# A nanobody against the anti-sigma F factor antagonist

The nanobody covers a mostly helical surface of the anti-sigma F factor antagonist from Eubacteriales. The patch is rich in leucine, isoleucine and methionine, with a few charged and polar residues among them.

Target sequence: MKIKTEVQNNILVVRLDGEIDHHSSTLIKETVDQLYQKHRVRHILFDFKDVTFMDSSGIGMLMGRYRSTIIGGGKVMLVEVKPEVDKILQLSGIYKLMKLYKDETVAVANL

Starting nanobody: QLQLVESGGGLVQAGGSLRLSCTASGRAYVMGWFRQGPGKEREFVAKITWEFGLYYYADSVKGRFTISRDNAKNTLYLQMNSLKSEDTAVYYCAAGDSFLAISPSEYASWGKGTRVTVSS

A model of the two together, with the target as the first chain:
Amino acid sequence: MKIKTEVQNNILVVRLDGEIDHHSSTLIKETVDQLYQKHRVRHILFDFKDVTFMDSSGIGMLMGRYRSTIIGGGKVMLVEVKPEVDKILQLSGIYKLMKLYKDETVAVANL
Amino acid sequence: QLQLVESGGGLVQAGGSLRLSCTASGRAYVMGWFRQGPGKEREFVAKITWEFGLYYYADSVKGRFTISRDNAKNTLYLQMNSLKSEDTAVYYCAAGDSFLAISPSEYASWGKGTRVTVSS
């Protein structure tokens, strides 16, 4: 799992490359929580372009970041989700809380 | 392990409605309804999360059944409308901790079940 981050326009952008499982979910959680607090951003955008697999630990990771953002009036946004991961996200019901956009440009435009 | 007690089962005519309840002894991350018809394996019906009320339904019940919960009472509900003879089953309340759980093996706690019979 490779994690790339950047901060722009009150958004922490998190670009994920690999599989989201129990181990990588912990790494993503720790990285995102540190940067979210450090930079005092409001929103989190997860770029799933290079995510090939996700299990239930990934749902827990996303839910945890959702809890953090709603305290500050922010959103969690998802982009570039592939069909196999999309099925997992649908099964979890998580799209009720965080919206999927086609790409980052569209997501930012809808803030 | 949570204690789970179902109620509300009974005999109903096709097209009718029933509301099932399940009282839990404590909080669970995920609660769900399963059912077992005559000669069949236990199958998933619906689930709902404690936090944020995220839900998912089996295709066979979408639009007819509604899962809900009352967190203050630790009670799970299943409103069953437009009942069909194929809905005849023992309905089980279950509790687990995986947001993706739709298999019986993924749920750690179970009620004893409540029987629903739909007559034609």

All structures and changes in binding described here are computed, and none has been measured. Numbering runs sequentially along each chain and follows no antibody scheme.

In the starting model, the nanobody's CDR2 lies against target Met63, Tyr66, Arg67, Lys96 and Leu97, and its Glu51 forms a salt bridge with that arginine. CDR3 reaches target Asp55, Ser56, Ile59 and Ile88, and both regions meet target Leu91. Each variant is made from the current lead, the best design up to that point, and compared with it.

## CDR2 and the target's Gln90 to Leu97 stretch

Lys47Ile, at the base of CDR2, is predicted to bind far worse than the starting design. The lysine donates a hydrogen bond to the backbone of target Leu91, and with isoleucine the nanobody cannot be placed reliably. A short hydrocarbon side chain has no way to make that bond, which may account for the loss.

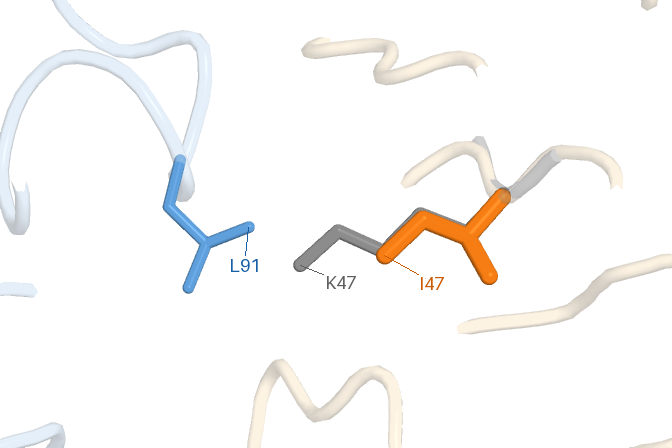
Lys47Ile laid onto the earlier design's pose, with the old side chain in gray, the new one in orange and target Leu91 in blue. Here and below, any dashes link polar atoms that lie close in one sampled model; the text counts only contacts that most of the models share.

With Leu54Trp, computed binding goes down steeply. The leucine nestles among target Met63, Gly93, Lys96 and Leu97, whereas the tryptophan variant yields no trustworthy complex. The indole is probably too large for this hollow.

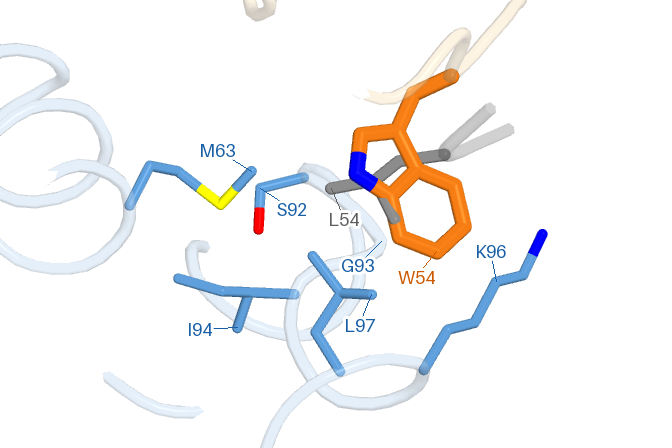
Leu54Trp among target Met63, Ser92, Gly93, Ile94, Lys96 and Leu97.

Next door, Gly53Gln outperforms the starting design in silico and becomes the current lead. Glycine only grazes target Lys96, while the glutamine residue makes a backbone hydrogen bond to it. Since the bond involves main chain, the benefit may lie in loop shape: replacing a flexible glycine could hold the turn in a suitable position.

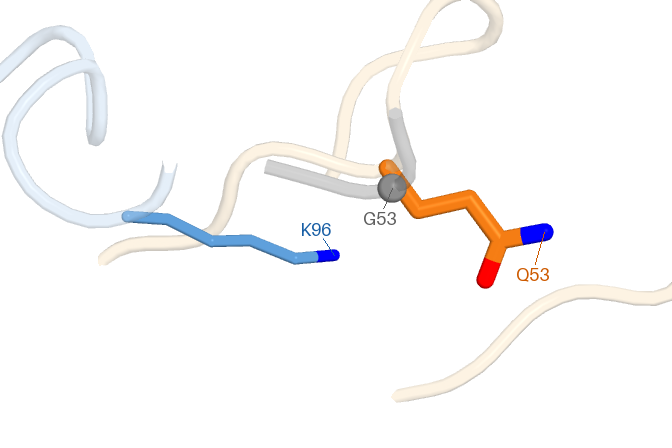
Gly53Gln beside target Lys96.

Lys47Arg underperforms the current lead in silico by a wide margin. Arginine keeps both the positive charge and the hydrogen bond to the backbone of target Leu91, so the contacts do not explain the drop. Its broad guanidinium group may fit less comfortably than lysine's compact amine.

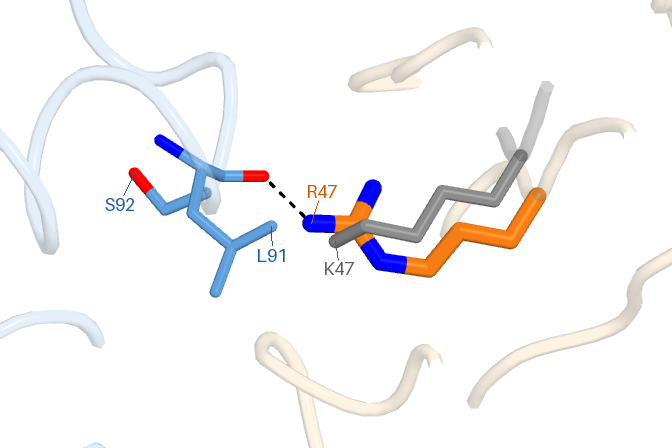
Lys47Arg with target Leu91 and Ser92.

Computed binding falls sharply with Tyr56Leu, on the strand leaving CDR2. The tyrosine rests against target Gln90 and Leu91, and without it the model settles on no dependable arrangement. Leucine is hydrophobic too, but presumably cannot supply the reach and flat face of a ring.

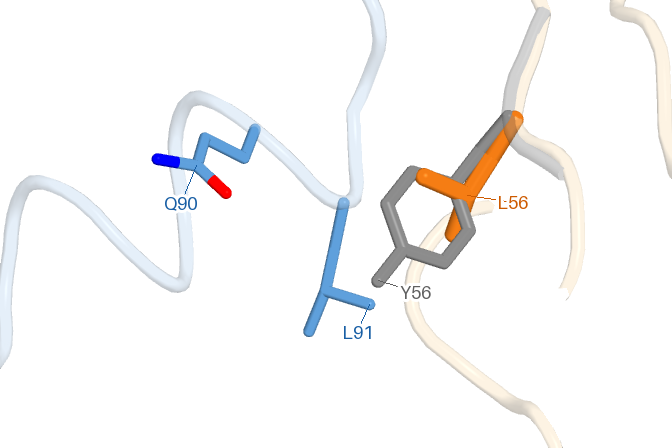
Tyr56Leu superposed on the earlier design's pose, near target Gln90 and Leu91.

## The CDR2 tip and the helix bearing target Met63

The Phe52Pro variant is predicted to bind much worse. In the current lead, Phe52 lies against target Met63, Tyr66, Arg67 and Leu97 and makes a backbone hydrogen bond to target Lys96. With proline the docking becomes uncertain, plausibly because the aromatic ring is gone and the backbone of the turn is constrained.

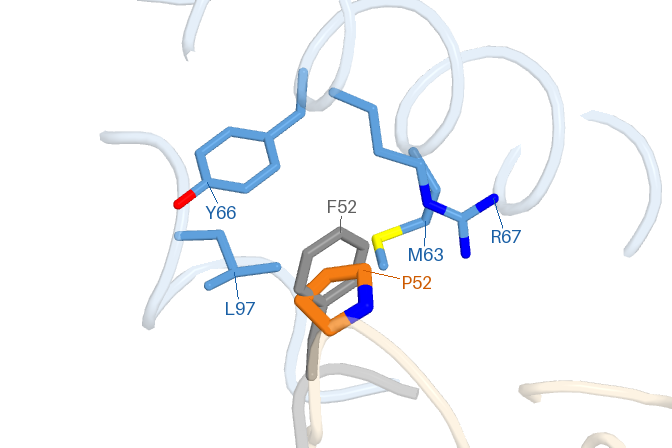
Phe52Pro facing target Met63, Tyr66, Arg67 and Leu97.

Phe52Glu also sends computed binding far down, and no credible complex emerges. Target Arg67 might look like a partner for a carboxylate, but it already pairs with the nanobody's Glu51. The phenylalanine's other neighbours are largely nonpolar, so burying a charge here is likely to be costly.

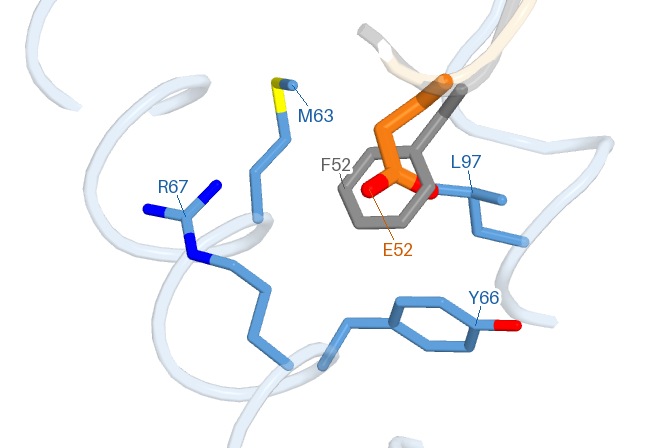
Phe52Glu laid onto the earlier design's pose, with target Met63, Tyr66, Arg67 and Leu97.

## CDR3 and the margins of the site

Combining Phe52Val with Leu100Val in CDR3 gives a variant that greatly underperforms in silico. Leu100 normally reaches target Ser56, Ile88, Leu91 and Ser92, while Phe52 covers the patch around target Met63. With two valines, the binding position is unresolved. Both side chains may be too short, but the loss cannot be assigned to either alone.

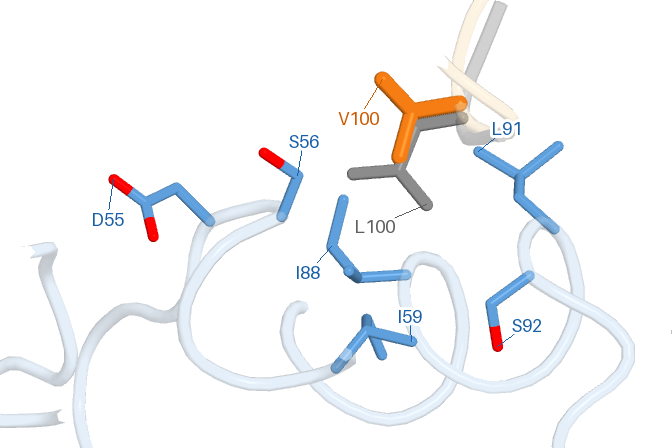
Leu100Val overlaid on the earlier design's pose, amid target Asp55, Ser56, Ile59, Ile88, Leu91 and Ser92.

Phe99Trp leaves computed binding essentially unchanged. Phenylalanine contacts target Ile59 in the current lead, and tryptophan extends to target Met63 as well. There seems to be room for a larger ring, but the added contact brings no clear benefit, and phenylalanine stays.

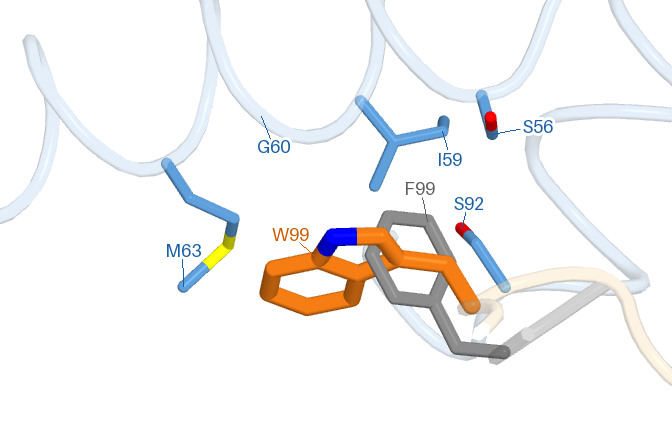
Phe99Trp with target Ser56, Ile59, Gly60, Met63 and Ser92.

The double replacement Tyr55Ser and Ser103Lys is predicted to bind better, and both changes enter the current lead. Tyr55 in CDR2 only brushes target Gly93 and Lys96, and serine keeps just the light touch on Gly93. Position 103 in CDR3 has no persistent target contact with either side chain.

The new contacts appear elsewhere: nanobody Phe99 gains a backbone hydrogen bond to target Ser56, and nanobody Leu100 now meets target Ile59. This suggests that CDR3 seats a little differently, though which replacement is responsible is unclear from this variant.

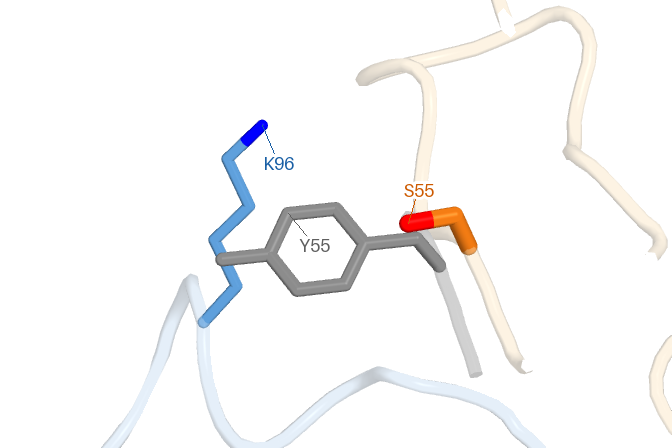
Tyr55Ser next to target Lys96.

## Along the CDR2 hairpin

Leu54Thr together with Ser98Arg drives computed binding down heavily. Leu54 is by now surrounded by target Met63, Gly93, Ile94, Lys96 and Leu97, while nanobody Ser98 just skims target Ser56. The variant has no well-defined placement. Threonine may underfill the hollow, or arginine may crowd the CDR3 edge, and the two effects cannot be separated.

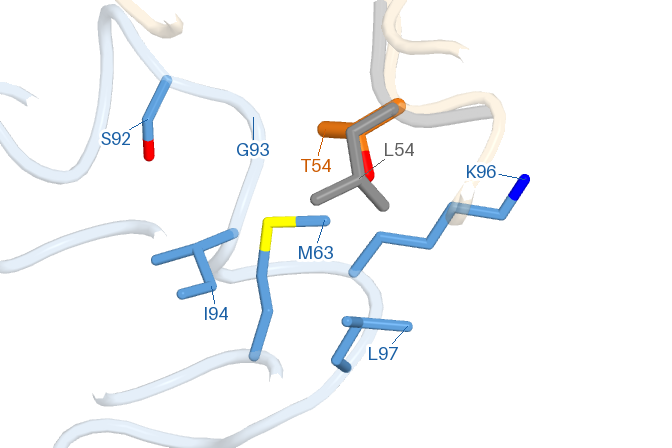
Leu54Thr set onto the earlier design's pose, with target Met63, Ser92, Gly93, Ile94, Lys96 and Leu97.

A variant carrying Lys47Phe and Phe52Leu is predicted to bind far worse, and its position on the target is uncertain. It gives up the amine that bonds to the backbone of target Leu91, along with the ring that meets target Met63, Tyr66, Arg67 and Leu97. Earlier results suggest that losing Lys47 could be enough, so this says little about leucine at 52.

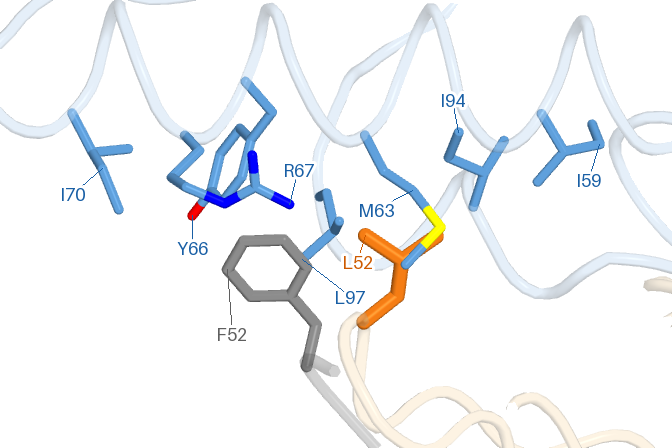
Phe52Leu on the earlier design's pose, surrounded by target Ile59, Met63, Tyr66, Arg67, Ile70, Ile94 and Leu97.

Ser55Tyr, which restores the original residue, performs on a par with the current lead in silico, and serine is retained. Tyrosine leans on target Lys96, where serine only glanced off target Gly93, yet the contact makes little difference. Because Lys103 is still present, this points to Ser103Lys as the likelier source of the earlier gain, by a route that direct contacts do not reveal.

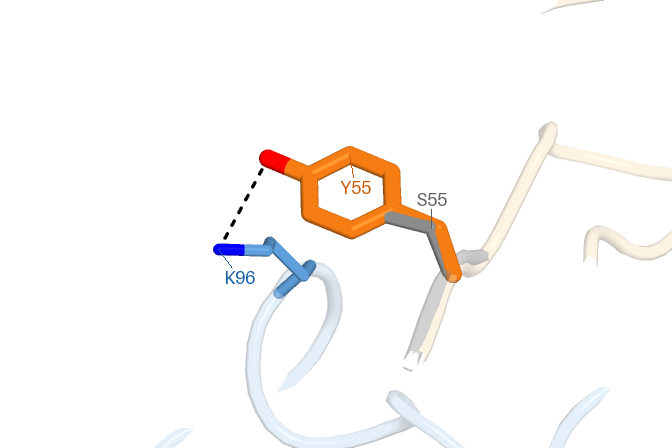
Ser55Tyr alongside target Lys96.

Leu54Ile underperforms severely in silico. Isoleucine keeps target Met63, Gly93 and Leu97 but loses leucine's packing against Ile94 and Lys96. Nanobody Ser55 picks up hydrogen bonds to target Lys96, evidently without making up the difference. As the two side chains are isomers, shape appears to matter: branching nearer the backbone probably fills the hollow less well.

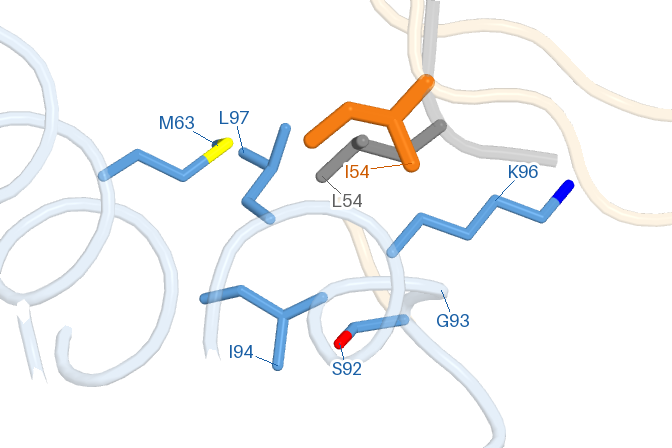
Leu54Ile among target Met63, Ser92, Gly93, Ile94, Lys96 and Leu97.

Tyr56Leu, now made in the lead that carries Ser55 and Lys103, is again predicted to bind much worse. Leucine holds on to target Leu91 but no longer reaches Gln90. Nanobody Leu54 also loses target Met63, Ile94 and Lys96, although nanobody Ser55 gains a hydrogen bond to that lysine. The tyrosine may therefore help seat the whole hairpin.

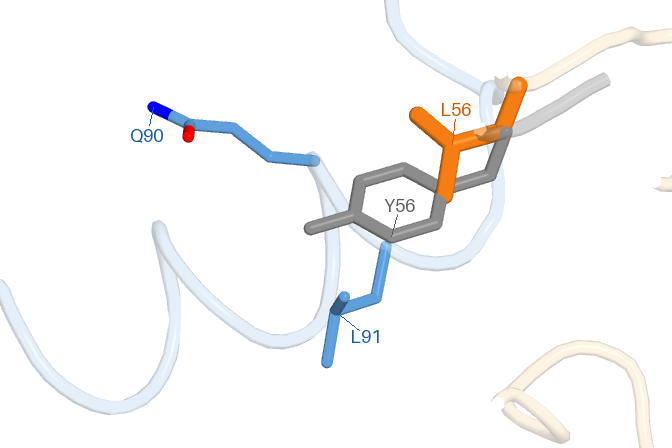
Tyr56Leu with target Gln90 and Leu91.

Computed binding drops a long way with Lys47Thr, and the model finds no convincing complex. Threonine can donate a hydrogen bond, but it is probably too short to reach the backbone of target Leu91 as lysine does.

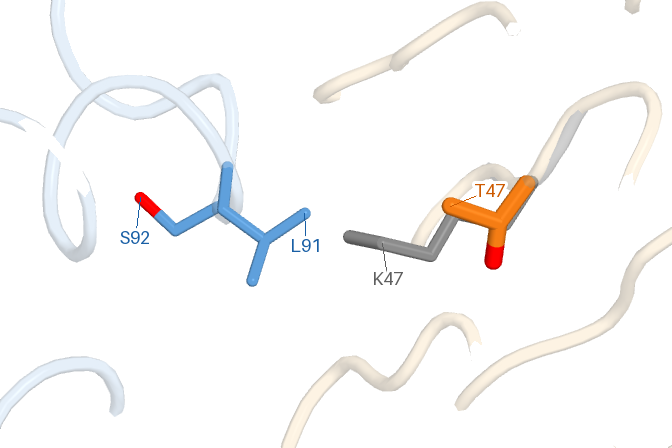
Lys47Thr superposed on the earlier design's pose, beside target Leu91.

Leu54Trp, repeated in the current lead, once more underperforms by a large margin in silico. Leucine's fit against target Met63, Gly93, Ile94, Lys96 and Leu97 gives way to an unreliable docking. The intervening replacements have apparently made no room for an indole.

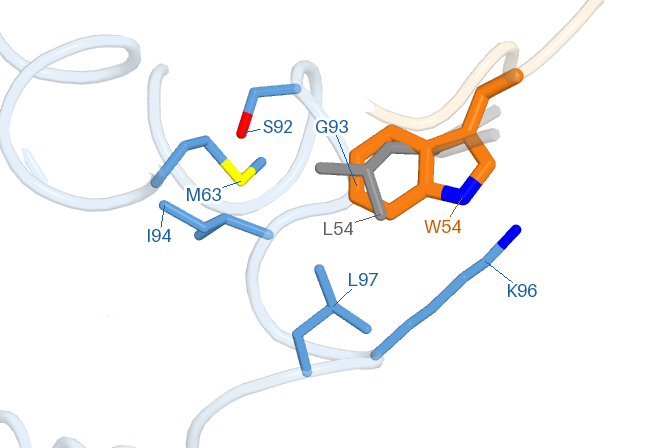
Leu54Trp shown with target Met63, Ser92, Gly93, Ile94, Lys96 and Leu97.

## CDR3 between target Ser56 and Leu91

Computed binding goes up with Phe99Tyr, which joins the current lead. Both residues make a backbone hydrogen bond to target Ser56 and lie over target Ile59, Gly60 and Met63, so the contacts leave the gain unexplained. The hydroxyl might suit a partly exposed ring edge, but that is conjecture.

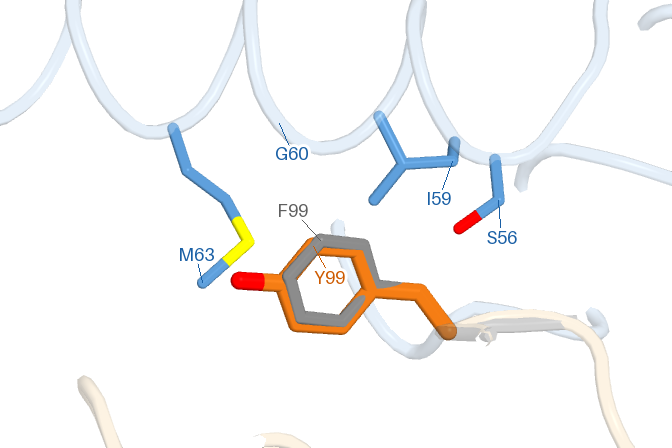
Phe99Tyr against target Ser56, Ile59, Gly60 and Met63.

Ile102Pro is predicted to bind far worse. Isoleucine presses against target Leu91, and the proline variant cannot be positioned with any certainty. Proline may both remove that hydrophobic contact and distort the loop carrying nanobody Tyr99 and Leu100.

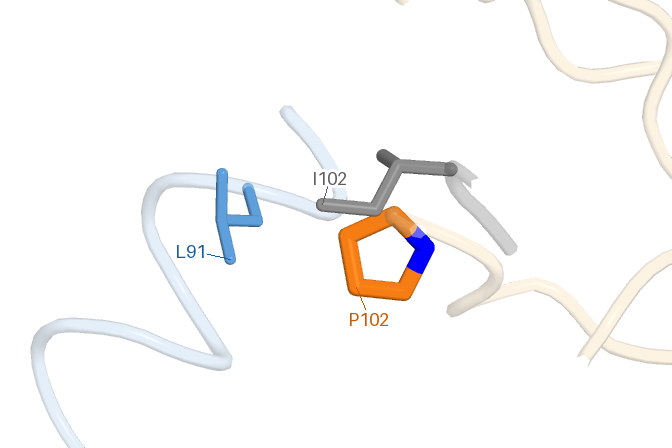
Ile102Pro near target Leu91.

## The interface as a whole

The best design of the series carries Gly53Gln, Tyr55Ser, Phe99Tyr and Ser103Lys. It is predicted to bind far better than the starting nanobody, and its interface is modelled with confidence.

Final nanobody: QLQLVESGGGLVQAGGSLRLSCTASGRAYVMGWFRQGPGKEREFVAKITWEFQLSYYADSVKGRFTISRDNAKNTLYLQMNSLKSEDTAVYYCAAGDSYLAIKPSEYASWGKGTRVTVSS

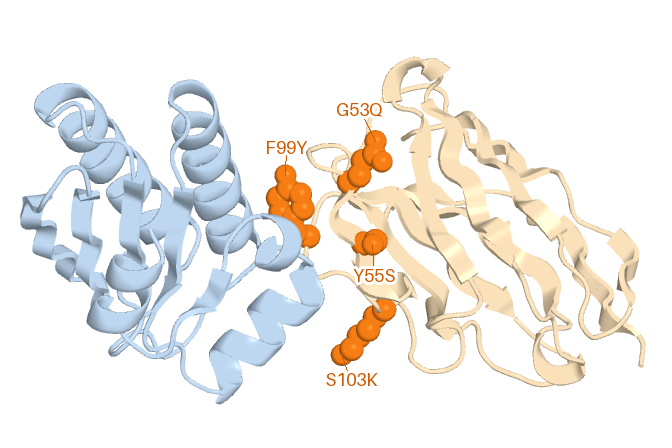
The whole final complex, with the target in pale blue, the nanobody in pale orange and the side chains that differ from the start as orange spheres.

The predictions favor a binder that closely surrounds target Leu91. On the nanobody, that means lysine at 47 to bond to its backbone, with tyrosine at 56, leucine at 100 and isoleucine at 102 packed around it, although Leu100 is never varied alone. Around target Met63 and Leu97, they favor phenylalanine at nanobody position 52 and specifically leucine at 54. The salt bridge from nanobody Glu51 to target Arg67 is present in the final design, but its contribution is untested.

There is more freedom beside this core. Nanobody position 99 accepts all three aromatic residues tried, with tyrosine preferred, and glutamine is favored over glycine at 53. Position 55 takes serine or tyrosine about equally, and lysine at 103 probably helps indirectly. The predictions argue against proline at 52 or 102, a negative charge at 52, bulky or beta-branched side chains at 54, and trading the ring at 56 for leucine. Even Lys47Arg and Leu54Ile cost a great deal of computed binding, so at these positions the target appears to require a particular shape as well as the matching chemistry.